Biochemist: The target is a transcriptional regulator from Pseudomonadota.

Target sequence: MAKSTINQAVRIFYDKAVLPDGGIVEMVIWQVPEPVPPTTHGLKYRLFYGKDGERIVGYDNERGKGDHRHFKSRETAYRFVSSEKLVADFLADVDKARGDA

Starting minibinder sequence: VSVEELERDYAEFERAYRRFLRNPSEEGAREARRAFEKLNRNLDEALREELKDRPELRFKFQLAQMQAKIEHFLVRQIIEALR

Structural biologist: Every structure and binding outcome here is a prediction, and none comes from measurement.

Biochemist: The first trial is Gln62Tyr, in binder helix 3. What does the glutamine do, and how does tyrosine compare?

Structural biologist: Gln62 hydrogen-bonds to the backbone of target Val18 and rests against Leu19. Tyrosine is predicted to weaken binding greatly, leaving no reliable placement for the binder. Its bulky ring probably cannot reproduce that backbone bond.

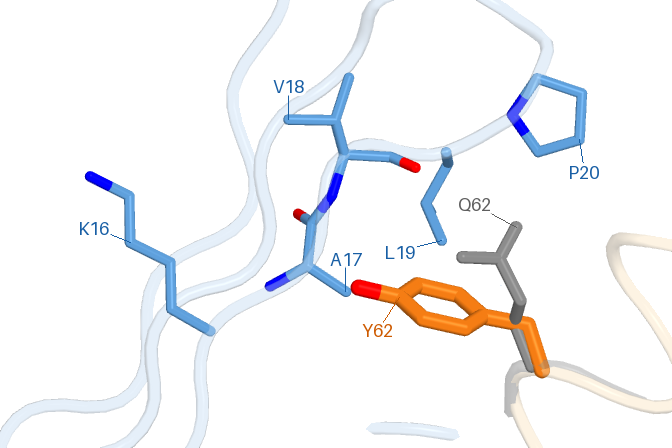
Gln62Tyr overlaid on the earlier pose, with the old side chain gray, the new one orange and target residues, including Val18 and Leu19, blue. Only one of the repeated predictions is pictured each time, with dashes for its possible hydrogen bonds; some don't hold up in repeat predictions, and the text doesn't count them.

Biochemist: What about Met66Gly, one turn along the same helix?

Structural biologist: Met66 lies against target Ala17, Val25, Met27 and Leu91. The variant is predicted to bind far worse than the starting design, which remains the current lead. No dependable complex emerges, presumably because glycine has no side chain to cover this hydrophobic patch.

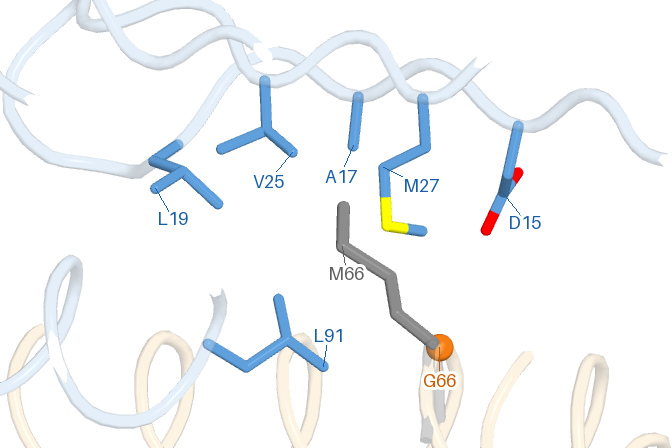
Met66Gly superimposed on the earlier pose, with target Ala17, Val25, Met27 and Leu91.

Biochemist: How does the binder respond to Gln67Trp?

Structural biologist: Gln67 touches target Ala88 and hydrogen-bonds to its backbone. This substitution is predicted to impair binding severely, and the binder's position becomes uncertain. The large indole may fit poorly against the target helix where the slender amide sits.

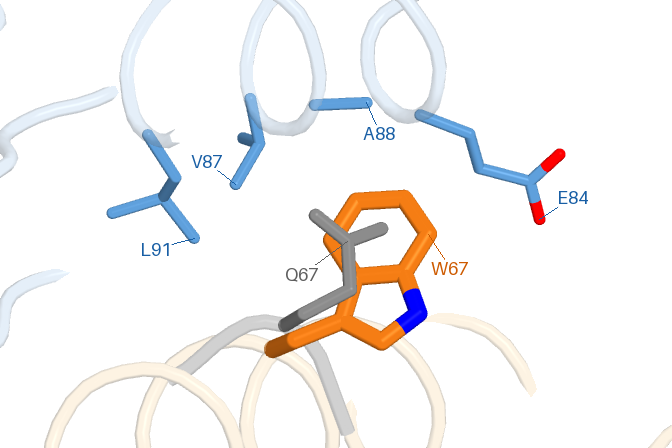
Gln67Trp with target Glu84, Val87, Ala88 and Leu91.

Biochemist: And Gln67Leu, which puts a smaller hydrophobic group in place of that contact with target Ala88?

Structural biologist: It is also predicted to bind much worse, with no trustworthy arrangement of the two chains. Leucine is close to glutamine in size, which suggests that losing the polar amide matters apart from any crowding.

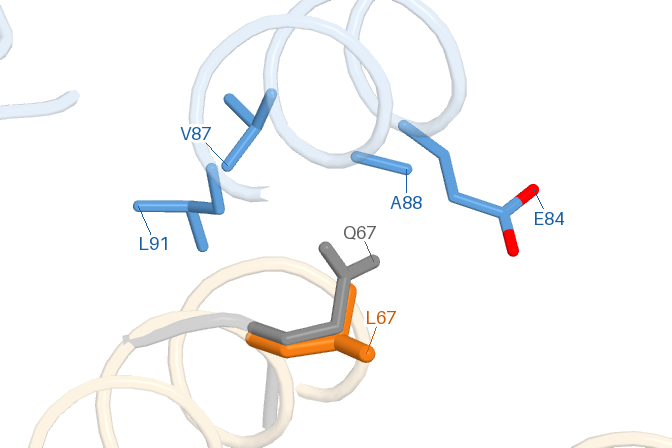
Gln67Leu placed on the earlier pose, near target Val87, Ala88 and Leu91.

Biochemist: Gln67Tyr replaces the same amide with a ring bearing a hydroxyl. What happens?

Structural biologist: Tyrosine is predicted to weaken binding sharply, and its contacts cannot be assigned with confidence. A hydroxyl can donate a hydrogen bond, but at the end of a rigid ring it probably misses the backbone of target Ala88.

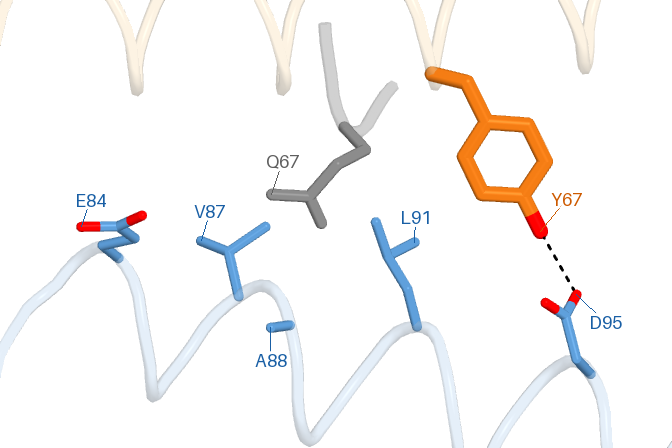
Gln67Tyr alongside target Glu84, Ala88, Leu91 and Asp95.

Biochemist: What does Phe59Asn do, nearer the start of helix 3?

Structural biologist: Phe59 nestles among target Leu19, Pro20, Asp21 and Arg98. With asparagine, the design is predicted to bind far worse and finds no convincing position. A short polar group likely cannot replace the broad nonpolar face of the ring.

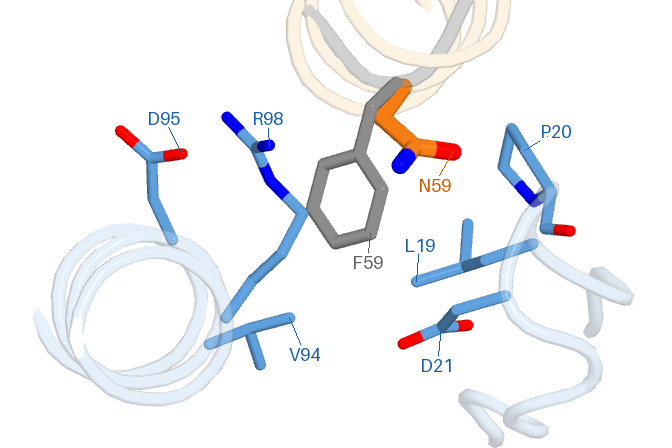
Phe59Asn overlaid on the earlier pose, with target Leu19, Pro20, Asp21 and Arg98.

Biochemist: And if that ring gives way to a branched hydrophobic side chain, in Phe59Ile?

Structural biologist: That is predicted to impair binding. The binder adopts a different pose, in which Ile59 makes no consistent contact with the target. Hydrophobicity alone seems insufficient to hold it against the target loop at Pro20.

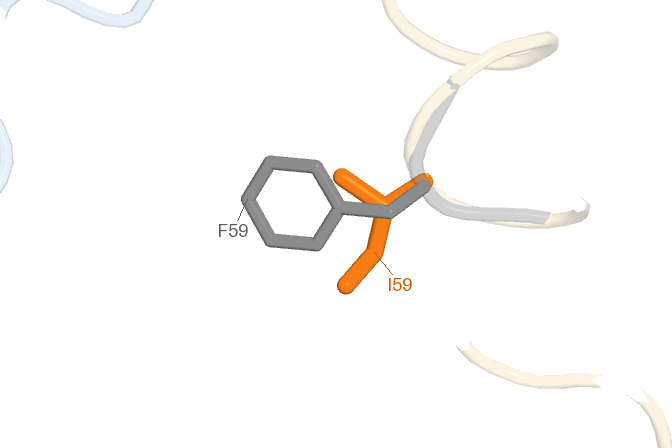
Phe59Ile with the old binder laid onto the new pose, where no target residue is near enough to draw.

Biochemist: Back at the glutamine that bonds to target Ala88, how does Gln67Ile fare?

Structural biologist: It is predicted to bind much worse, and the docking is unresolved. Like tryptophan, leucine and tyrosine, isoleucine lacks the flexible amide, so the simplest inference is that the current lead depends on that group.

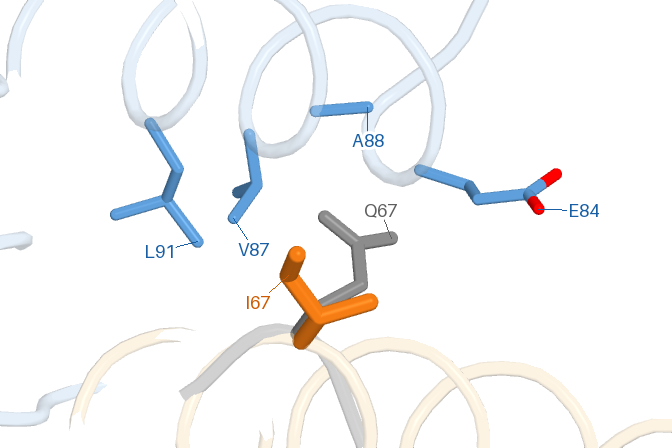
Gln67Ile set on the earlier pose, beside target Val87, Ala88 and Leu91.

Biochemist: What comes of Gln62Leu, at the residue that meets target Val18 and Leu19?

Structural biologist: Leucine is predicted to weaken binding greatly, without a credible bound arrangement. It might suit the neighboring target Leu19, but its side chain cannot hydrogen-bond to the strand. Together with the tyrosine result, this points to a need for a precisely placed polar group.

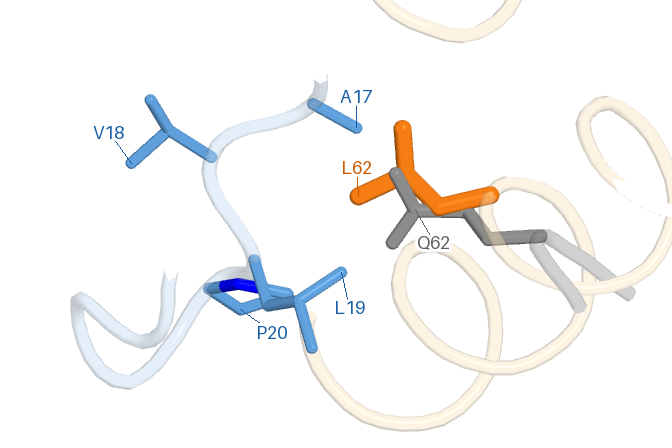
Gln62Leu with target Ala17, Val18, Leu19 and Pro20.

Biochemist: How about Phe59Leu, replacing the ring beside target Leu19 and Pro20?

Structural biologist: This variant is predicted to bind far worse, and where it would sit is unclear. Asparagine, isoleucine and leucine all fall short, so the site probably favors the reach and flat shape of phenylalanine.

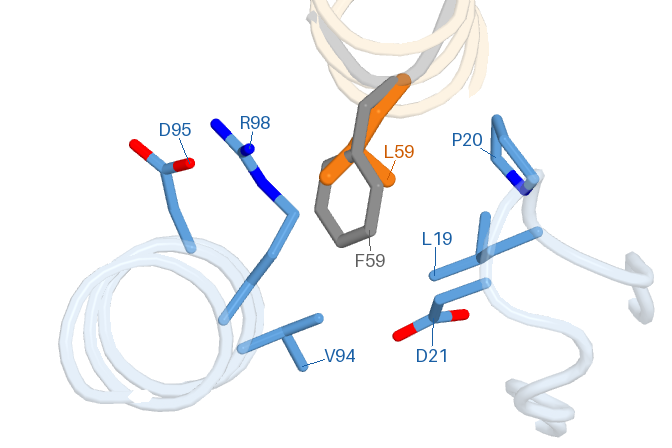
Phe59Leu superimposed on the earlier pose, near target Leu19, Pro20, Val94 and Arg98.

Biochemist: Met66Tyr puts a ring where methionine meets the patch around target Val25 and Met27. What is the result?

Structural biologist: It is predicted to impair binding severely, giving no reliable complex. With both glycine and tyrosine disfavored, the patch appears to need filling by something flexible enough to follow its contours.

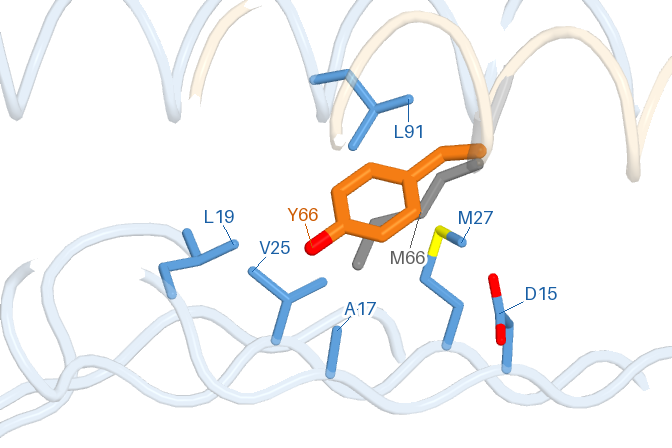
Met66Tyr laid over the earlier pose, with target Ala17, Val25, Met27 and Leu91.

Biochemist: What about exchanging one isomer for another in Leu63Ile?

Structural biologist: Leu63 leans against target Asp95. Isoleucine is predicted to weaken binding sharply, leaving the binder's placement in doubt. Branching nearer the backbone may disturb helix packing, although the original contact does not explain so large an effect.

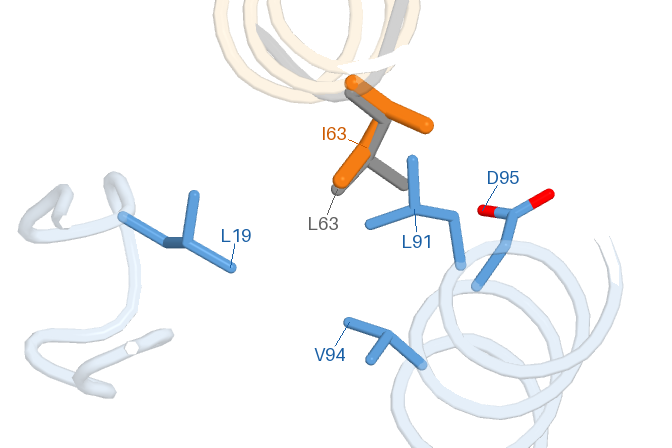
Leu63Ile placed on the earlier pose, beside target Leu91, Val94 and Asp95.

Biochemist: How does Leu21Glu, in binder helix 1, compare with the current lead?

Structural biologist: Leu21 has no persistent contact with the target. The substitution is predicted to improve binding, and this variant replaces the starting design as the current lead. The binder's Glu21 lies near target Glu84, where like charges should repel, so the contacts do not explain the gain.

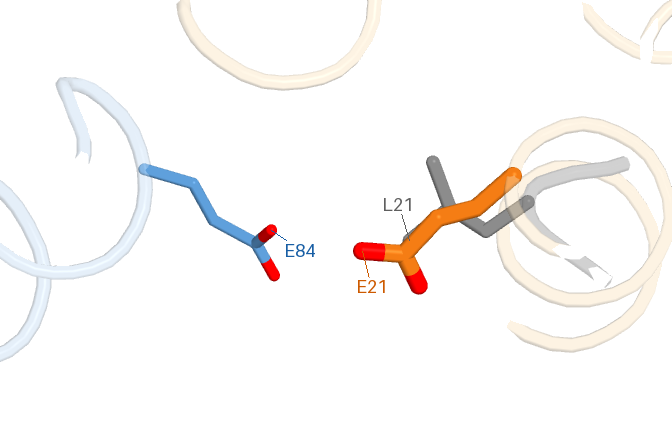
Leu21Glu with target Glu84.

Biochemist: With Glu21 carried forward, what does Arg58Met do in helix 3?

Structural biologist: Arg58 rests on target Pro20. The design with methionine is predicted to bind better and becomes the current lead. Met58 only grazes Pro20, and binder Met66 loses its contact with target Ala17, so added packing is not an evident cause. An uncharged side chain may simply be better suited beside the nonpolar proline.

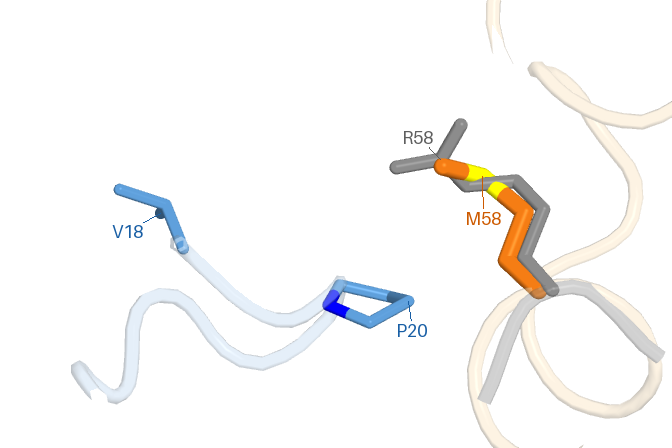
Arg58Met near target Val18 and Pro20.

Biochemist: Keeping both substitutions, what happens with Ile70Phe?

Structural biologist: Ile70 contacts target Phe13, Ser83 and Val87. Phenylalanine is predicted to strengthen binding, so it joins the current lead. It keeps those partners and also reaches target Ile29, probably filling the space between the strands and the helix more completely.

Other contacts shift too. Binder Leu63 gains target Val94, and binder Met66 gains target Asp15 and Lys16. Binder Lys69 no longer touches target Phe13, while binder Gln67 loses both its packing and its hydrogen bond with target Ala88. That bond therefore seems dispensable in this setting.

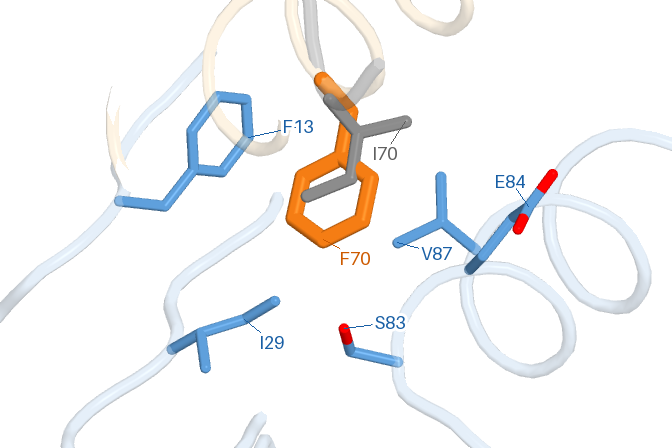
Ile70Phe among target Phe13, Ile29, Ser83 and Val87.

Biochemist: On that background, what is the effect of Pro55Trp?

Structural biologist: Pro55, early in binder helix 3, sits against target Pro20. Tryptophan is predicted to impair binding greatly, and no dependable pose remains. It may crowd the target loop, or the binder may need proline's rigidity where the helix begins. The current lead keeps Pro55.

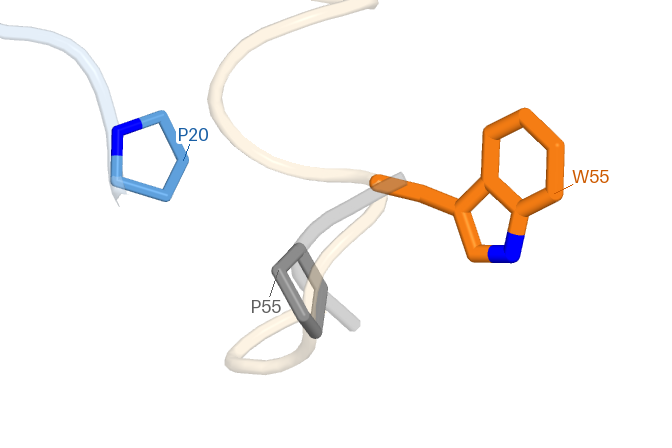
Pro55Trp overlaid on the earlier pose, next to target Pro20.

Biochemist: Which design is best overall?

Structural biologist: The one carrying Leu21Glu, Arg58Met and Ile70Phe. It is predicted to bind far better than the starting design, with a confidently modelled interface.

Its sequence is: VSVEELERDYAEFERAYRRFERNPSEEGAREARRAFEKLNRNLDEALREELKDRPELMFKFQLAQMQAKFEHFLVRQIIEALR

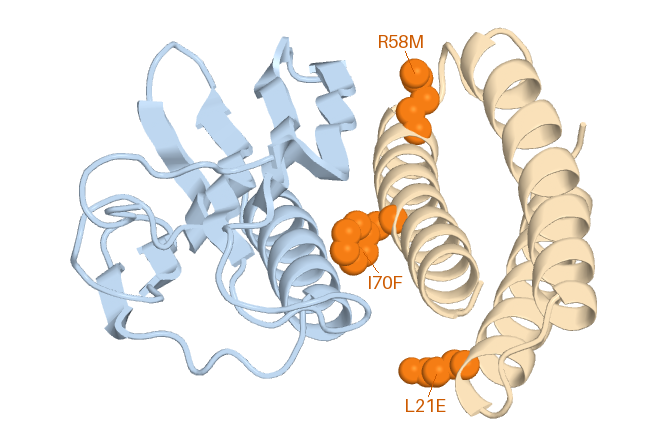
The whole final complex, with the target pale blue, the binder pale orange and side chains that differ from the start as orange spheres.

Biochemist: What does this target want from a binder?

Structural biologist: The predictions favor an interface carried mainly by binder helix 3, with nonpolar side chains of particular shapes. They favor aromatic Phe59 by target Leu19 and Pro20, Leu63 against target Val94 and Asp95, flexible Met66 over target Val25, Met27 and Leu91, and aromatic Phe70 reaching target Phe13 and Ile29. Beside the target loop, the binder does better with proline than tryptophan at 55, and with methionine than arginine at 58.

Among polar binder residues, they favor Gln62 for its bond to the backbone of target Val18, and Glu21 for reasons that remain unclear. Gln67 is preferred to every replacement tried in the starting design, though it ends up resting on target Leu91. The best model also pairs binder Tyr17 and Arg18 with target Glu84, binder Lys69 with target Asp15, and binder Phe73 with target Ile12 and Phe13, but no trial tests those positions.

The predictions argue against replacing either binder glutamine, 62 or 67, with a hydrophobic or aromatic residue, shrinking Phe59, putting glycine or a bulky ring at 66, or moving the branch point of Leu63.